The target is the low molecular weight protein-tyrosine-phosphatase from Clostridium.

Target sequence: MVRVLFVCLGNICRSPMAEFLLKHLAKERGCDDQLIIDSAATSREEIGNPVHSGTVKKLAELHISCAGKRAAHITQCNWESYDYLLGMETSNLNNMTRILREADTKKMRRLLDFTKRPRDIADPWFTGDFEVTYNDIMEGCLAFLDDLEAKGLIQYKRKVQK

Starting binder sequence: MRFKSEEDERLFYEAYAELRKSFGEEAAEEALREFEKDPDEGVLNAARFFYRVARDNWDKVPQKFREAAYLLLKRTLEQ

Here is the predicted structure of the unmutated complex.
Amino acid sequence: MVRVLFVCLGNICRSPMAEFLLKHLAKERGCDDQLIIDSAATSREEIGNPVHSGTVKKLAELHISCAGKRAAHITQCNWESYDYLLGMETSNLNNMTRILREADTKKMRRLLDFTKRPRDIADPWFTGDFEVTYNDIMEGCLAFLDDLEAKGLIQYKRKVQK
Amino acid sequence: MRFKSEEDERLFYEAYAELRKSFGEEAAEEALREFEKDPDEGVLNAARFFYRVARDNWDKVPQKFREAAYLLLKRTLEQ
Repeated sequence: MVRVLFVCLGNICRSPMAEFLLKHLAKERGCDDQLIIDSAATSREEIGNPVHSGTVKKLAELHISCAGKRAAHITQCNWESYDYLLGMETSNLNNMTRILREADTKKMRRLLDFTKRPRDIADPWFTGDFEVTYNDIMEGCLAFLDDLEAKGLIQYKRKVQK
Repeated sequence: MRFKSEEDERLFYEAYAELRKSFGEEAAEEALREFEKDPDEGVLNAARFFYRVARDNWDKVPQKFREAAYLLLKRTLEQ
């Protein structure tokens, strides 16, 4: 069982998008029973609020529901139980080490560090551009799943058209 | 006023100017009151106020205000 926690500043735009996209991709590949996937925030400003309408709209275009998801702070999660703490940007990683008082960063990576072009994912709360953010998150989620499969941490049980 | 960097000061006054423009002098004075409540956390207090205004009035405020509010809050939370 691989346990993944996506982390961003507010837990309403980027990390919920990553959470539900990864859940969807895992189902398509027949490996969803091998993964525990959730998301959390490094700030408290949005705690209790629903997923941002821009993210809801992008997920709905793929017929993915995020109903019931509410923003949660990383300290409200059982963060120690996760194998991967995946930030959307470098500042998410820096904030995690400070907030959790955790100097060991072995579990902490950016989502796009799994791709051939490691980089930050822009916050659409700031940019207004949910499409660019979606494309980056999809690229990262696909690369992350393939990395887990290549390392033998999960097994694809279904053929998926690539 | 005490800012840890010129960028924080720039973002504060950008958000302040847009707030005054969009919501008038009383709103701008409220931002200053939030700033002045605490000599050590004044920037954070103001940033949270700007952020709440941007969030609650998303369609009524210019992108410049949303950007300044967001960046000031993010930088201040990370200090």

All structures and effects below are computed by a model, and none is measured in the laboratory.

## Mutant 1

R55Y+Y70D+L73K reduces predicted binding relative to the starting binder, which remains the template. In the template, binder R55 hydrogen bonds to the backbone of target E45, and L73 lies against that same glutamate. Binder Y70, in helix 4, touches target L9, D123, W125 and F126 and hydrogen bonds to D123. The mutant has no reliable modelled position on the target. Losing the ring and placing an acid near D123 may both be costly, but no change is isolated.

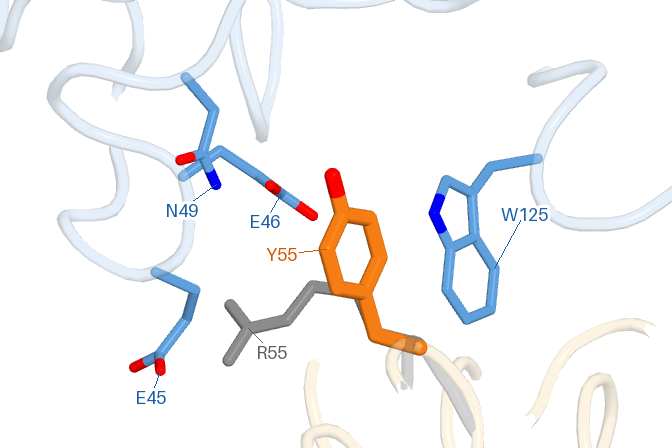
R55Y, overlaid on the template's pose near target E45, E46, N49 and W125, with the old side chain gray, the new one orange and target residues blue. These views use one predicted model apiece and draw its polar contacts as dashes; only those that persist from model to model count as bonds in the text.

## Mutant 2

With R48Y+W58Y+L71F, computed binding goes down. In helix 3 of the template, R48 forms a salt bridge with target E45 and W58 rests against target W125, while L71 in helix 4 meets target F126. The mutant's placement is uncertain. Tyrosine cannot keep the salt bridge, though either of the other changes could also contribute.

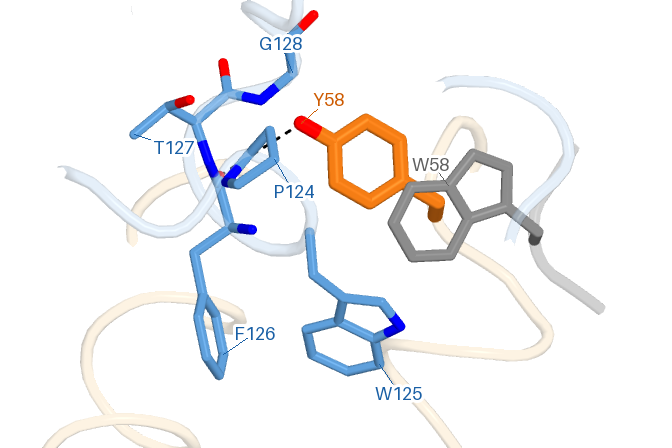
W58Y beside target P124, W125, F126, T127 and G128.

## Mutant 3

R48H alone ranks lower than the template, and the model cannot place it with confidence. Histidine is shorter than arginine and mostly neutral, so the result suggests that target E45 needs a long, positively charged partner here.

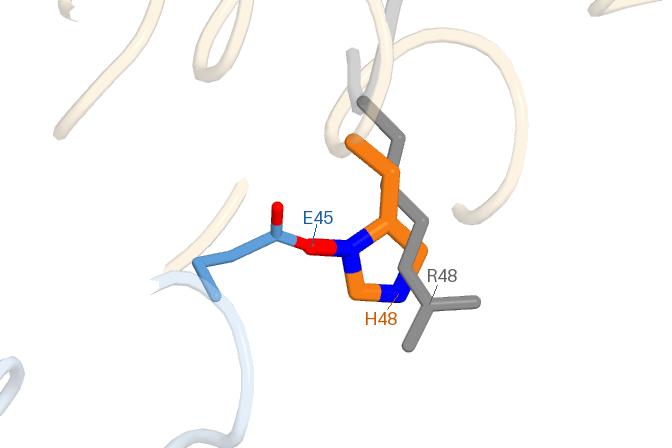
R48H beside target E45.

## Mutant 4

L77R is predicted to diminish binding. Binder L77 sits in a loop after helix 4 and hydrogen bonds through its backbone to target R98. Arginine could in principle keep that bond, yet no dependable complex emerges. Its length, or its charge near R98, may be unwelcome, but the contacts do not settle this.

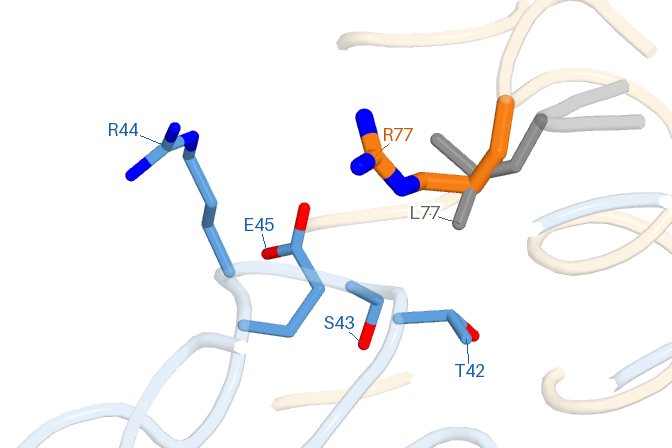
L77R near target T42, S43, R44 and E45.

## Mutant 5

Y51E+A54V+L73V ranks worse. Binder Y51, in helix 3, spans target E45, E46 and W125 and hydrogen bonds to E46. Binder A54 only grazes W125, and L73 contacts E45. The mutant's binding mode is unresolved. Replacing a ring with an acid beside two target glutamates is a plausible cause, although the valines cannot be excluded.

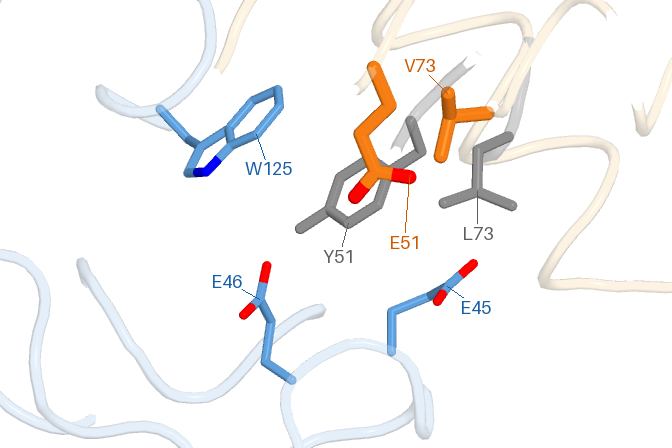
Y51E and L73V near target E45, E46 and W125.

## Mutant 6

Predicted binding is reduced by R66I+Y70F+L77G, which yields no trustworthy arrangement of the two chains. Binder R66, in helix 4, has only marginal contact with target W125. Phenylalanine keeps the ring at position 70 but lacks the hydroxyl that bonds to target D123, and glycine may loosen the loop that meets target R98. These effects cannot be separated.

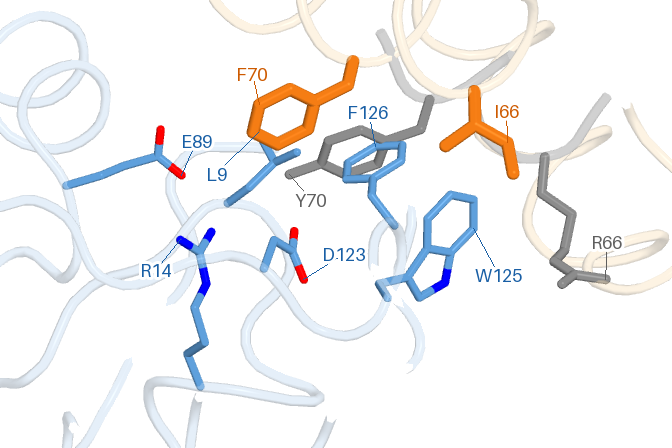
Y70F and R66I with target L9, R14, E89, D123, W125 and F126.

## Mutant 7

Computed binding goes down for R55L+L73K+E78I, and its docking is uncertain. Leucine and isoleucine side chains cannot make the hydrogen bonds from binder R55 to the target E45 backbone and from binder E78, in the terminal loop, to target S91. Lysine also replaces a nonpolar contact with E45. Any of these could matter.

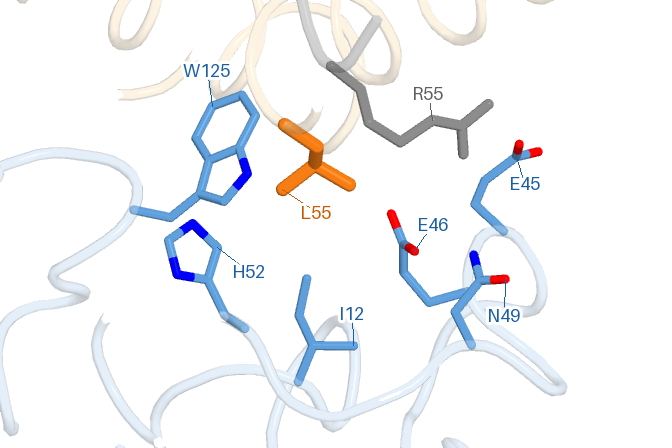
R55L among target I12, E45, E46, N49, H52 and W125.

## Mutant 8

E67S+Y70F+L77Q ranks lower, again without a well-defined complex. Serine shortens the helix 4 side chain that lies against target F126, and glutamine makes position 77 polar. The loss of the Y70 hydroxyl is shared with mutant 6, which hints at its importance without establishing it.

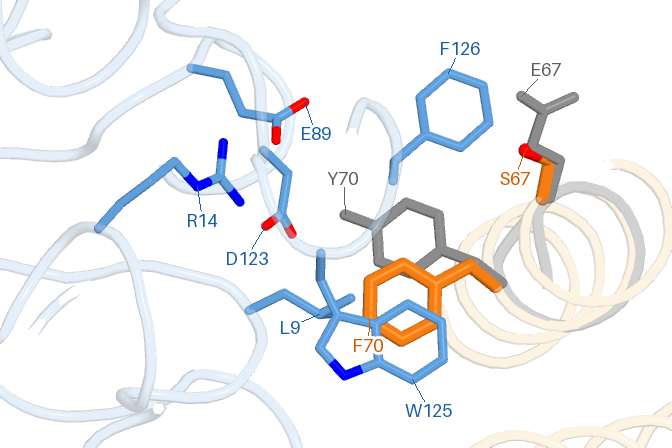
Y70F and E67S, overlaid on the template's pose, with target L9, R14, E89, D123, W125 and F126.

## Mutant 9

R55L by itself is predicted to diminish binding and leaves the binder's placement in doubt. This change could therefore suffice to explain mutant 7. Arginine bonds to the backbone of target E45 and lies along E46, an acidic patch that probably suits a positive, hydrogen-bonding side chain better than a hydrocarbon.

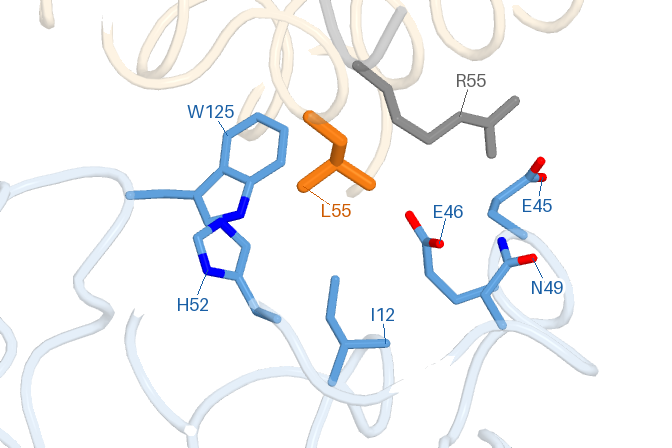
R55L with target I12, E45, E46, N49, H52 and W125.

## Mutant 10

R66S+L71N+E78D ranks worse than the template. Asparagine puts a polar group where binder L71 meets target F126, and aspartate may be too short to reach target S91 as E78 does. Binder R66 has little contact to lose. With no reliable structure for the mutant, the cause stays open.

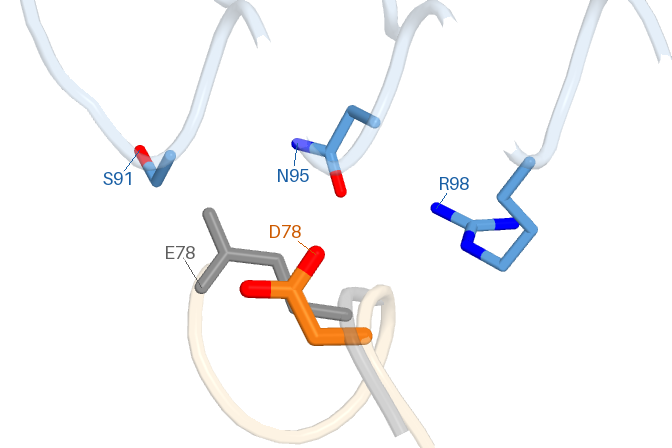
E78D, overlaid on the template's pose, near target S91, N95 and R98.

## Mutant 11

For R48E+L73K+E78S, predicted binding is reduced and the modelled complex is unreliable. Position 48 now presents a negative charge to target E45, its former salt bridge partner, so repulsion is a likely contributor, consistent with mutant 3. The changes also alter the binder's other contact with E45 at position 73 and its bond to target S91.

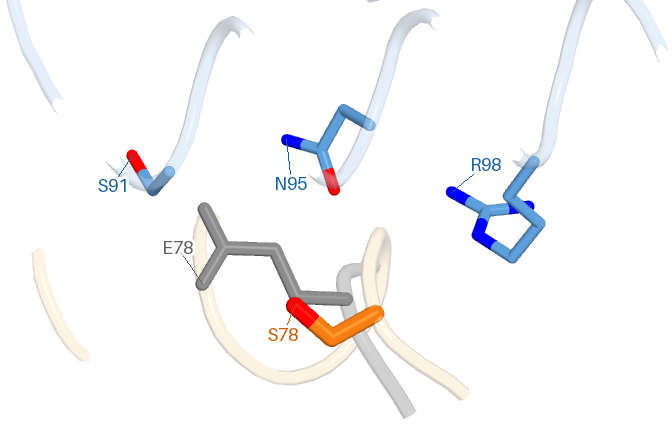
E78S near target S91, N95 and R98.

## Mutant 12

L71W+L77H+E78S leaves predicted binding essentially unchanged, and the template is retained. Binder W71 contacts target F126 as leucine does. H77 keeps the backbone bond to target R98, touches target L9 and S43, and hydrogen bonds to the backbone of T42. S78 bonds to target N95 in place of S91, and binder Y51 gains a bond to target W125. The additional contacts bring no net advantage, but they show that E78S can be tolerated.

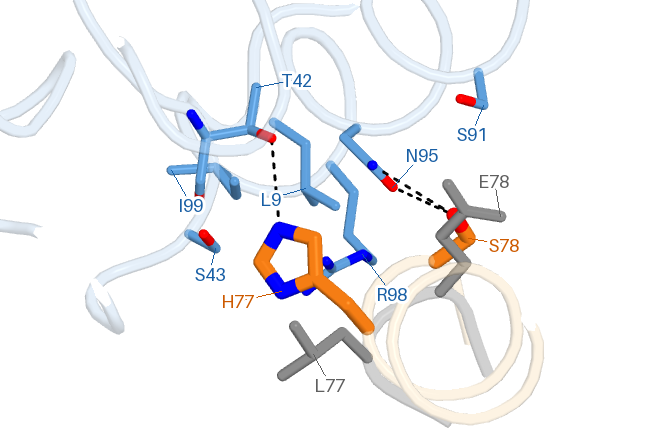
L77H and E78S with target L9, T42, S43, S91, N95, R98 and I99.

## Mutant 13

W58M ranks about level with the template and is not carried forward. Methionine maintains the contact with target W125, suggesting that a sizeable nonpolar side chain suffices here. Elsewhere, binder Y51 and Y70 gain hydrogen bonds to target W125 and R14 respectively, while binder E78 loses its bond to target S91.

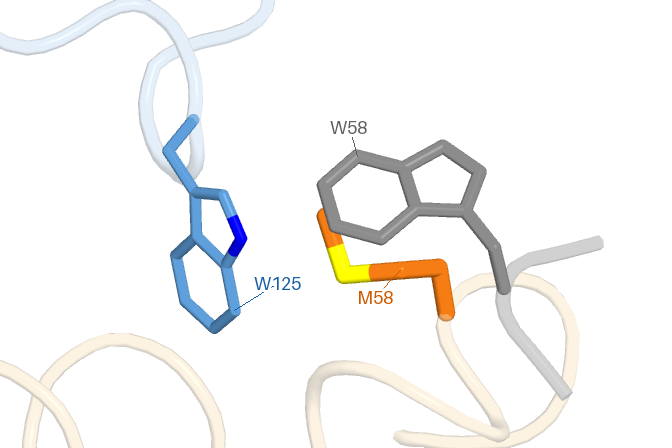
W58M beside target W125.

## Mutant 14

R66L+E67Y+L77V greatly improves predicted binding and becomes the template. Where R66 only brushes target W125, leucine lies against both W125 and F126. Y67 takes over the glutamate's contact with F126, and V77 preserves the backbone bond to target R98. Binder W58 also gains a hydrogen bond to the W125 backbone and a contact with target F130. Replacing charged side chains with more hydrophobic ones around these aromatic rings probably helps, though no single change can be credited.

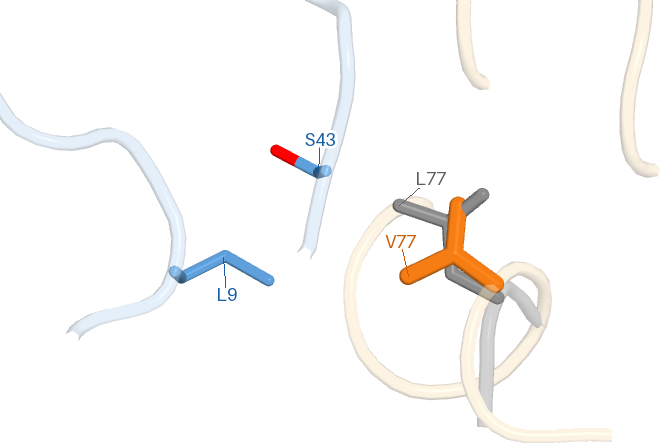
L77V near target L9 and S43.

## Mutant 15

With K74D, computed binding goes up sharply, and this mutant becomes the template. Binder K74, in helix 4, touches target L9 and forms a salt bridge with target E89. Aspartate keeps the L9 contact but gives up the bridge, placing a like charge near E89. In exchange it hydrogen bonds to target S91 and N95, and its backbone also bonds to N95.

Binder Y70 switches its hydrogen bonding from target D123 to R14 and E89. Binder V77 gains contact with target T42, while E78 loses its hold on target N95. The short side chain and the rearranged bonds apparently outweigh the lost charge pair.

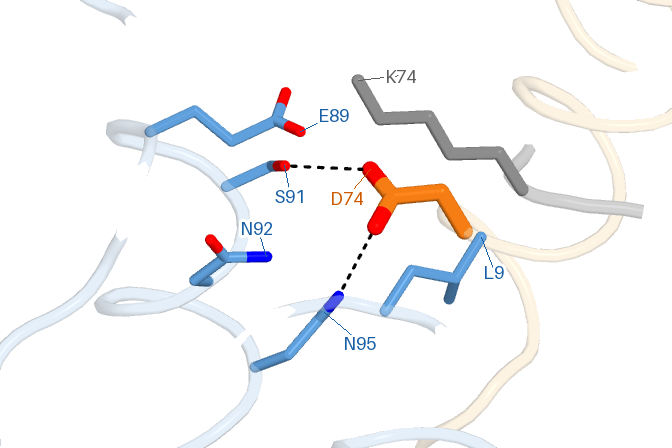
K74D among target L9, E89, S91, N92 and N95.

## Mutant 16

F23L+A54G+R55K is predicted to boost binding and replaces the template. Binder position 23, in helix 1, has no steady target contact before or after. Glycine gives up most of the contact that A54 makes with target W125 in the template. K55 loses arginine's bond to the target E45 backbone but, unlike leucine, keeps the positive charge for the salt bridge with E46.

Binder W58 gains contact with target G128, and Q63 loses a bond to the target F126 backbone. Binder D74 no longer sits close to target L9 or E89. Relief of that like-charge pairing may help, but the contacts do not single out a responsible change.

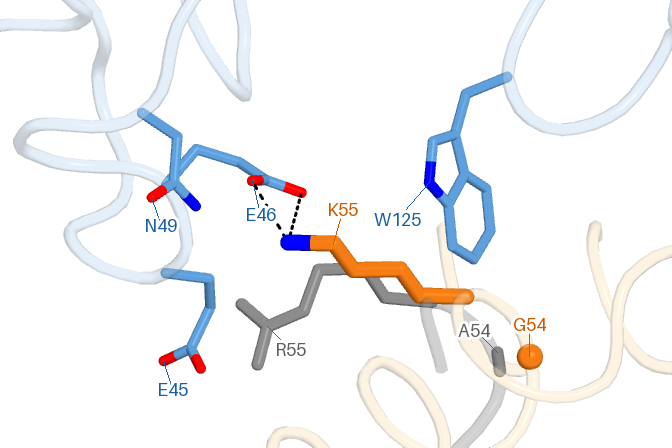
R55K and A54G near target E45, E46, N49 and W125.

## Final design and target preferences

Mutant 16 is the best design overall, with a confidently modelled interface and predicted binding far above the start. It carries F23L+A54G+R55K+R66L+E67Y+K74D+L77V.

Final binder sequence: MRFKSEEDERLFYEAYAELRKSLGEEAAEEALREFEKDPDEGVLNAARFFYRVGKDNWDKVPQKFLYAAYLLLDRTVEQ

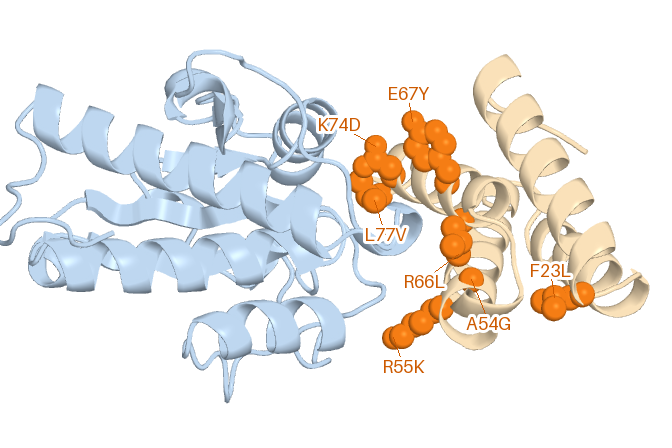
The final complex, with the target pale blue, the binder pale orange and side chains that differ from the start as orange spheres.

At target E45 and E46, the predictions favor long, positive side chains from binder helix 3: arginine at 48 and lysine or arginine at 55. Binder Y51 links this acidic patch to target W125, and L73 lies against target L9, S43 and E45, although neither is tested alone.

Around target W125 and F126, they favor nonpolar or aromatic side chains: tryptophan or methionine at binder position 58, with L66 and Y67 supported as part of a combined change. Binder Y70 supplies both a ring for this surface and a hydroxyl for target R14 and E89, and every mutant replacing it ranks lower, always alongside other changes.

Near target S91 and N95, a short hydrogen bond acceptor, aspartate at binder position 74, is strongly preferred to lysine. Position 77 accommodates leucine, valine or histidine.

The changes most clearly disfavored by the predictions are histidine at 48, leucine at 55 and arginine at 77. Acidic replacements at binder positions 48, 51 and 70 also look best avoided, though that evidence comes only from combined changes.